# A nanobody against barrier-to-autointegration factor

How can a few antibody loops grip a mostly helical surface that mixes greasy side chains with polar and charged ones? Nonpolar groups need a close fit, while polar groups need partners to replace the water they lose on burial. Here that surface belongs to barrier-to-autointegration factor from Bdelloidea, and the binder is a nanobody (VHH). All structures and changes in binding described below come from computation, not from measurement.

Target sequence: MSSTTSQKFRDFTSEPLKDKQLNEVPGLGPKLASNLEQSGITKAYELLGIYLTLLKNKEYFELWIRDNAGANRHQAKQCADSIDAFCSQFL

Starting nanobody: QVQLQESGGGLEQAGDSLRLSCAASGLTSGTYNSGWFRQAPGKEREFVAYIAKYSGSTYYTNSVKGRFTISRDNAKNTVYLQMNSLKPEDTAVYYCARALLVFPDYSEEEYDYWGQGTQVTVSS

Structure prediction before any mutation:
């Protein structure tokens, strides 16, 4: 049950990012986190960095995470939505 | 030691087909995104084709869409470029490249490893 009202989504978007792990990002389970870790990405703030590099373009970020982490369309959307909502709250 | 080696280049006539291969050694298969670039005489190196390591999605520069196909064989750690309906403007040195992470602009600066290149010449 991954939605914008889930506890994981609310936790992620309501507090500072600090050094949160990849598995705390909505849409990122153990498999996707492991894929990103194999590429040297270990922290949620690194995904924020990618999103900002893509100029907050959610569609480009969805493409990026599908290509580089192996997310399906649903997982990519969940991840992009949570990072975008975090940015709206804190940036 | 990481090495990428292109092969399959040669002299072709317009309309012919050619398949390029890029074998990698010293890299873990399936860990890298793969691309092909080319450089014509007197021009800058340009993006040709790309295949994503996880999704398997492919992307092509407009001038080769519908004519070229990128594919891979992870068991052989090899990437291919099938080049159909060749044109004289396809004449170039073709380079394969591998990257851990790739952005949608497919910039060559993102690629970590490069082959030495293979010449493709297409005559009228």

Residues are numbered sequentially along each chain, not by an antibody numbering scheme. At the outset, the binder's CDR1 and CDR2 loops gather around the target's D67 and N68, while CDR3 reaches a nonpolar patch formed by the target's I50, L54 and W64. Each variant is compared with the parent sequence, meaning the best design so far.

## Across the three loops

Should the binder carry T31R+S55T+F103L, its affinity for the target is predicted to rise. In CDR2, T55 keeps serine's hydrogen bond to the target's D67 and adds contact with R66. In CDR3, L103 still meets the target's I50 and L54 but gives up phenylalanine's contacts with T53 and W64. The binder's P104 now reaches W64, and its L100 settles against the target's S39. Position 31 in CDR1 has no lasting contact before or after. The credit cannot be divided, and all three substitutions enter the parent sequence.

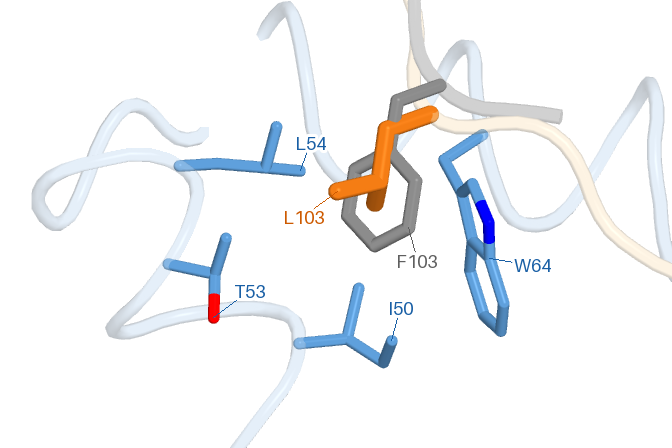
F103L beside the target's I50, T53, L54 and W64, with the old side chain in gray, the new one in orange and target residues in blue. In every panel, a dashed line is a polar contact in that particular model; the description keeps to bonds found in a majority of the models.

Applied to this binder, N33D+Y54W+Y106S is predicted to be highly detrimental to binding, and the variant cannot be placed reliably on the target. In the parent, N33 hydrogen-bonds to the target's N68, Y54 lies against N35 and the stretch from D67 to G70, and Y106 grazes L63. A negative charge near D67 or an oversized ring could each be disruptive, but their effects are not separated.

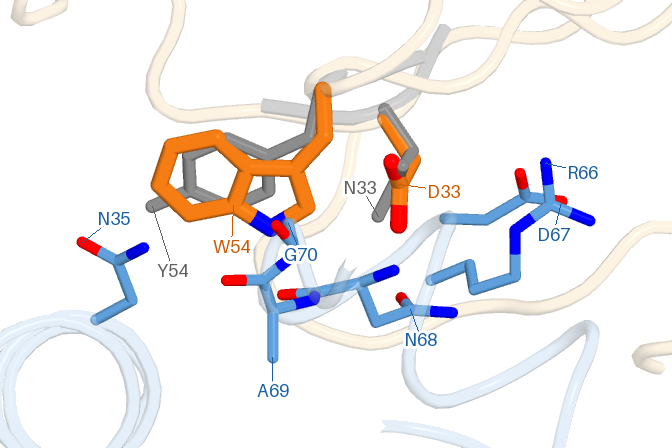
Y54W and N33D, laid onto the parent's pose, with the target's N35 and R66 through G70.

## CDR3 near the target's S39

The binder is changed by L101V. What follows for binding, in the model, is severe impairment. Leucine contacts the target's S39, I41 and N68, whereas the shorter valine meets only W64. The binder's L103 also loses I50 and L54, and P104 loses W64. This suggests that leucine's reach helps seat the whole loop.

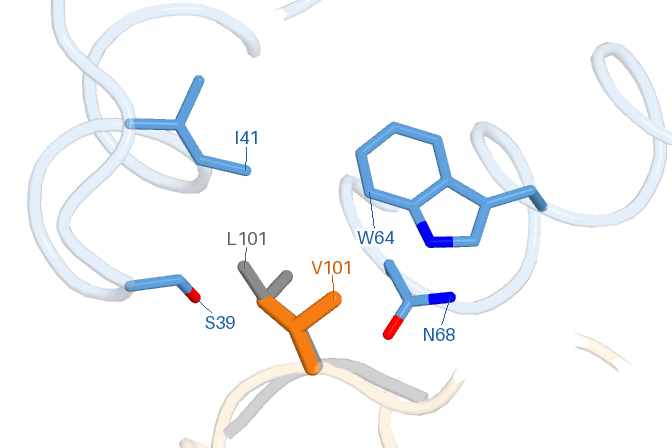
L101V with the target's S39, I41, W64 and N68.

With L100K applied, predicted binding is reduced. Lysine preserves leucine's contact with the target's S39 and even adds a hydrogen bond to the backbone of Q38. The contacts alone do not explain the loss, though partly burying a charge may cost more than the bond repays.

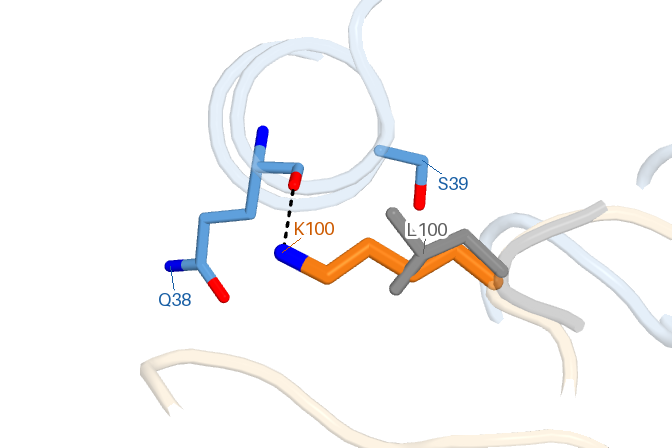
L100K with the target's Q38 and S39.

Should the binder carry L100S, its modelled affinity falls as well. Serine only brushes the target's S39 and N68, and the binder's P104 slips off W64. This side chain is probably too short to replace leucine's packing.

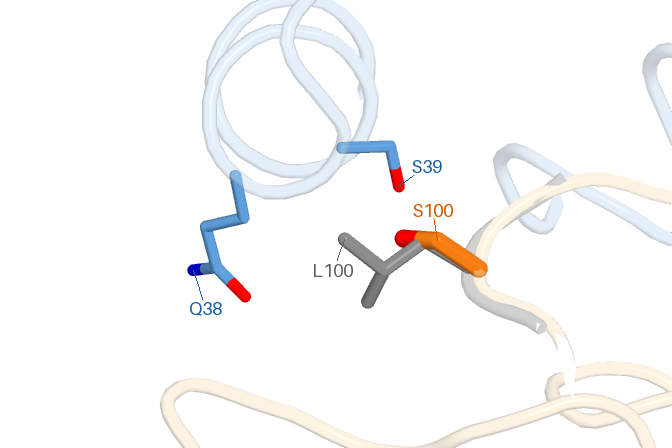
L100S with the target's Q38 and S39.

L100E is likewise predicted to be detrimental. Glutamate is longer than serine, yet it merely skims the target's Q38, S39 and N68. With no positive partner among them, its carboxylate may prefer to stay in water. The parent keeps L100.

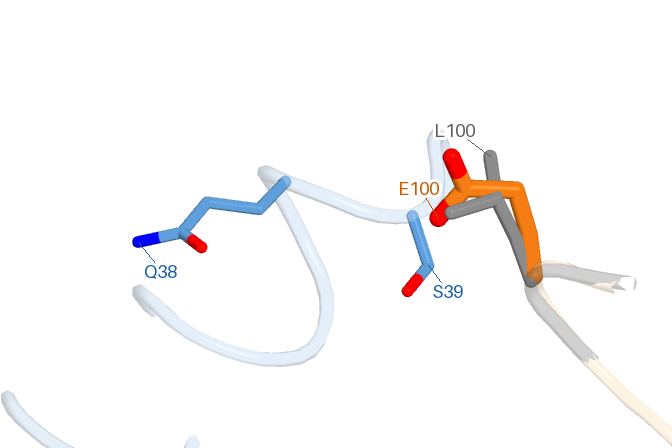
L100E with the target's Q38 and S39.

## CDR2 around the target's D67

The binder is changed by S57R, and the computed result is enhanced binding. Serine hardly reaches the target's D67. Arginine forms a salt bridge with it and lays its long side chain against L63. That pairing of charge and packing plausibly outweighs the loss of contact between the binder's P104 and the target's W64. R57 joins the parent sequence.

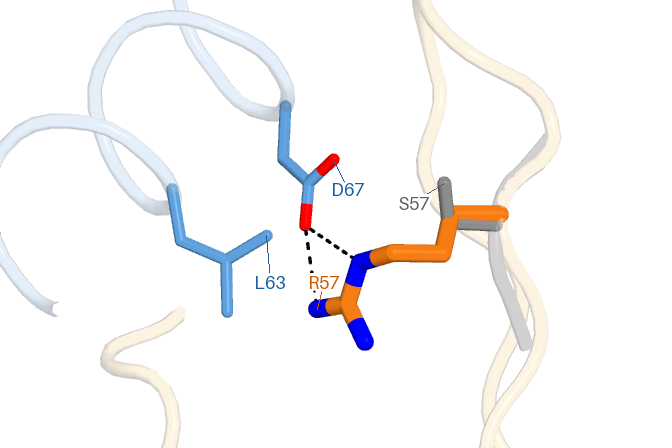
S57R with the target's L63 and D67.

With S29D+Y50F+Y106F applied, binding is expected to be greatly reduced. The binder's positions 29 and 106 have no stable contact in either form, and position 50 loses its faint touch on the target's D67. Elsewhere, the binder's R57 leaves L63 and sits near the target's like-charged R66, while L103 loses L54. Despite new contacts from the binder's K53 and T55, the loops seem to sit less favorably, and no single substitution can be blamed.

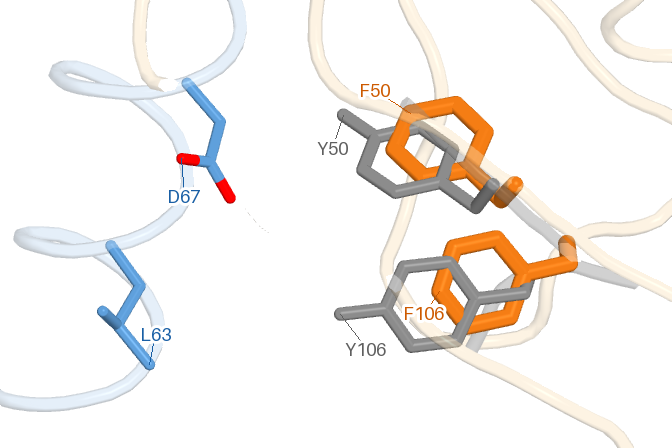
Y50F and Y106F with the target's L63 and D67.

## CDR3 and its neighbors, from S39 to the nonpolar patch

Should the binder carry L100Q, its predicted affinity holds about steady. Glutamine retains the contact with the target's S39 and adds a hydrogen bond to it, although the binder's L101 loses W64. Taken with lysine, serine and glutamate, this suggests that position 100 suits an uncharged side chain long enough to rest on S39. With no clear gain, leucine stays.

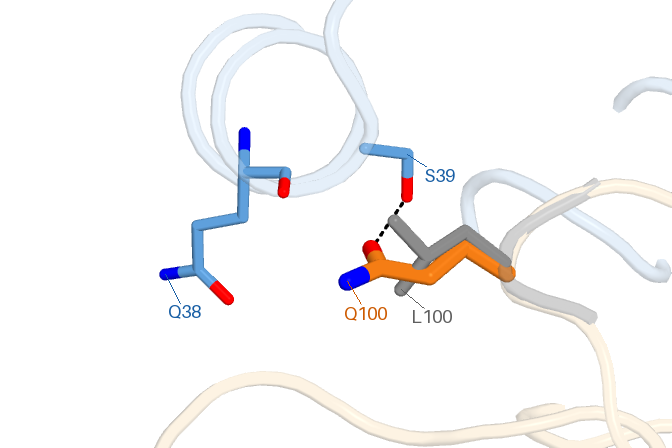
L100Q with the target's Q38 and S39.

Applied together, L100E+L101I+L103G are predicted to be detrimental. E100 again makes only glancing contact, I101 keeps most of leucine's partners but misses the target's I41, and G103 has no side chain to offer I50 and L54. In CDR2, Y50 gains a hydrogen bond to the target's D67, but Y54 loses its bond to N35 and T55 leaves R66. Since L100E was unfavorable alone, the cost of the other two is uncertain.

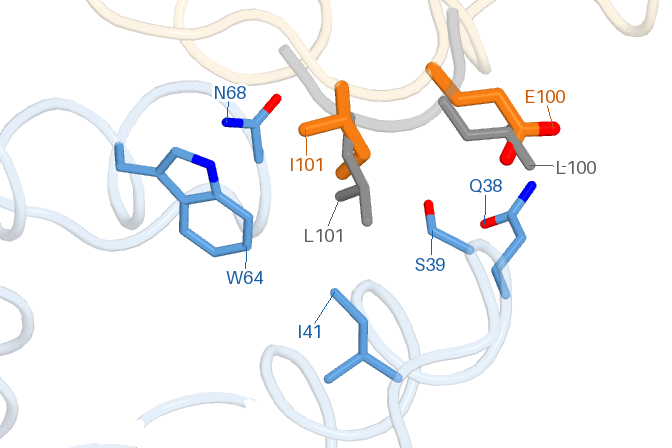
L101I and L100E with the target's Q38, S39, I41, W64 and N68.

The binder is changed by T55S+R57S+L103Y. The model returns a large impairment. S55 still hydrogen-bonds to the target's D67 but no longer touches R66, and S57 gives up both the salt bridge and L63. Y103 trades the target's I50 for W64 while keeping L54. Two of these substitutions undo earlier ones, so tyrosine cannot be judged on its own.

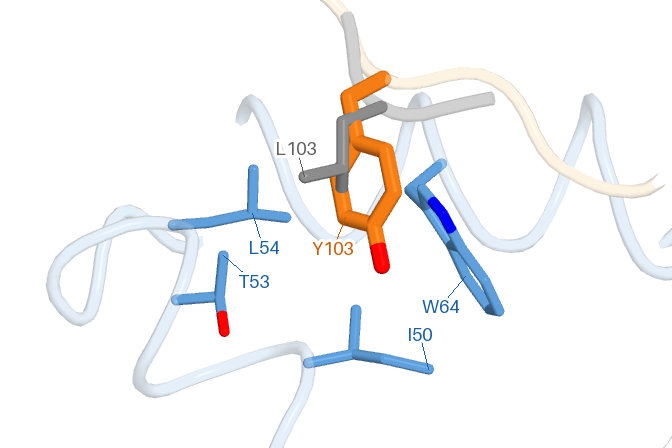
L103Y with the target's I50, T53, L54 and W64.

With Y54F+V102S+Y106F applied, predicted binding is sharply reduced. F54 keeps most of the ring's contacts, but it lacks the hydroxyl for a hydrogen bond to the target's N35 and also loses D67. S102 retains the backbone hydrogen bond to N68 and adds one to W64, while position 106 remains out of contact. The binder's Y59 gains a bond to D67, but L101 loses W64 and L103 loses L54. New hydrogen bonds apparently do not make up for what is lost.

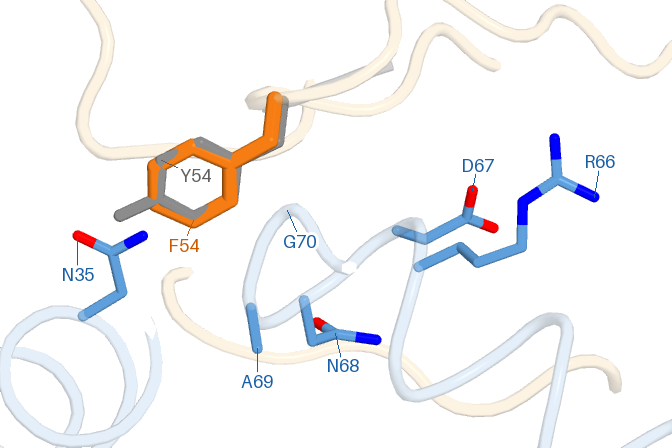
Y54F with the target's N35 and R66 through G70.

## The far end of CDR3

Should the binder carry E110Q, its affinity is predicted to rise. Neither glutamate nor glutamine makes lasting contact with the target, so the effect is presumably indirect, perhaps through loop shape or overall charge. The binder's Y54 gains a backbone-to-backbone hydrogen bond with the target's D67, and L103 takes over from L101 against W64. Q110 is carried into the parent sequence.

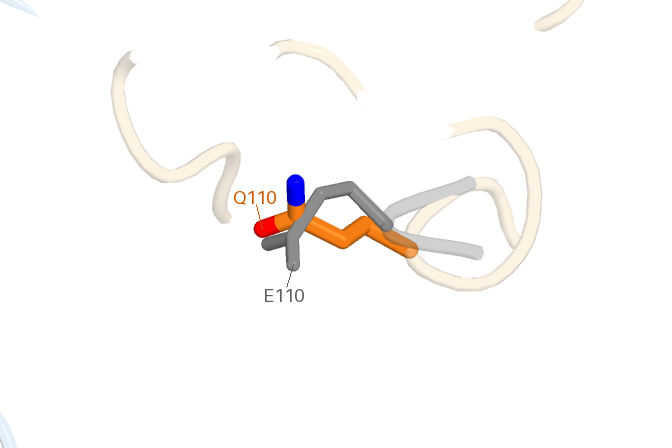
E110Q, with no target residue close enough to be drawn.

## CDR1 and CDR2 facing the target's D67 and N68

Applied to this binder, N33Y is predicted to be strongly detrimental, leaving no trustworthy model of the complex. The parent's small amide hydrogen-bonds to the target's N68, and a bulky ring probably cannot fit in its place. The earlier variant containing N33D also lacked a reliable pose, which is consistent with a need for asparagine here.

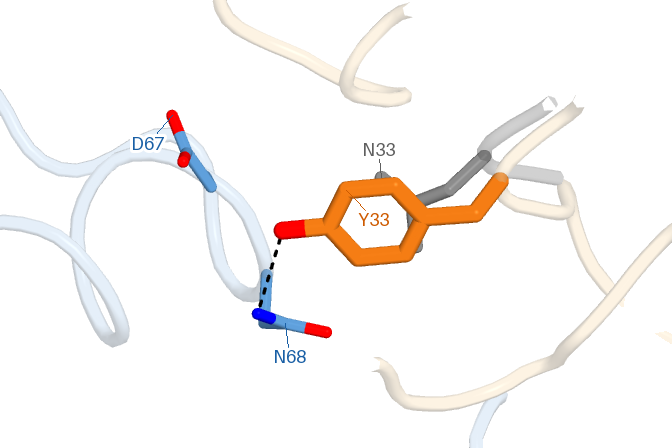
N33Y with the target's D67 and N68.

The binder is changed by K53N, with essentially no net effect on computed binding. Lysine hydrogen-bonds to the target's S39 and to the backbone of N68, while asparagine only grazes D67. The contacts do not explain this tolerance, but it shows that a visible bond need not be a valuable one. The parent keeps K53.

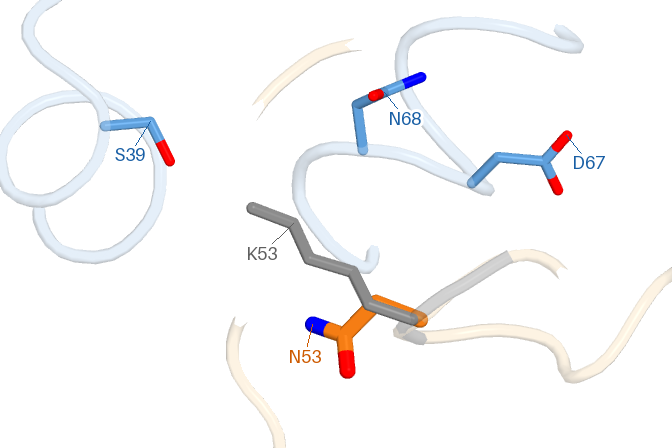
K53N with the target's S39, D67 and N68.

With R57S applied, binding is expected to be reduced. The salt bridge to the target's D67 and the contact with L63 disappear, and a new hydrogen bond from the binder's R31 to the backbone of Q38 does not compensate. This reversal, made alone, supports the value of arginine, which is retained.

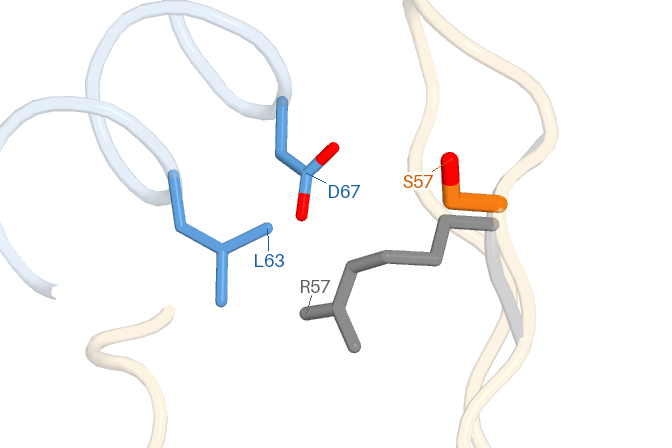
R57S with the target's L63 and D67.

## The whole interface

The best design carries T31R+S55T+S57R+F103L+E110Q. It is predicted to bind far better than the starting nanobody, and its interface is modelled with confidence.

Final nanobody: QVQLQESGGGLEQAGDSLRLSCAASGLTSGRYNSGWFRQAPGKEREFVAYIAKYTGRTYYTNSVKGRFTISRDNAKNTVYLQMNSLKPEDTAVYYCARALLVLPDYSEEQYDYWGQGTQVTVSS

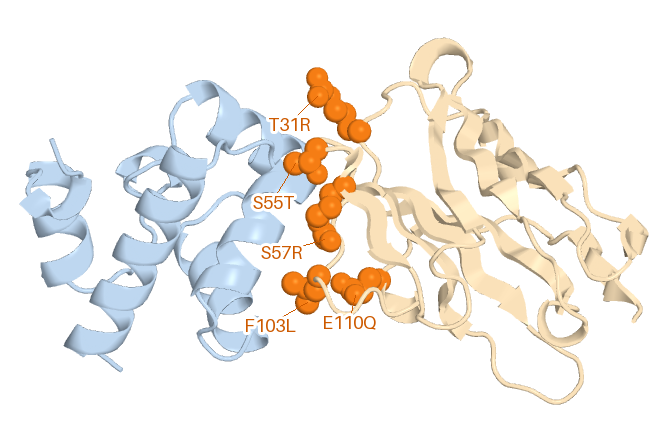
The final complex, with the target in pale blue, the binder in pale orange and the side chains that differ from the start as orange spheres.

Around the target's D67 and N68, the predictions favor well-matched polar partners: a small amide at binder position 33, a backbone hydrogen bond from 102, and a long, positive arginine at 57 that also covers L63. Y54 and T55 add packing and hydrogen bonds here, although neither was varied alone. Position 53 appears more forgiving.

In CDR3, the predictions favor leucine at 101 to reach the target's S39 and I41, and a sizeable uncharged residue, leucine or glutamine, at 100. L103 and P104 cover the nonpolar patch of I50, L54, Y60 and W64. Away from the interface, neutral glutamine is preferred to glutamate at 110.

The changes to avoid, by these predictions, are bulk at 33, charge or a very short side chain at 100, a shorter side chain at 101, and loss of the arginine at 57.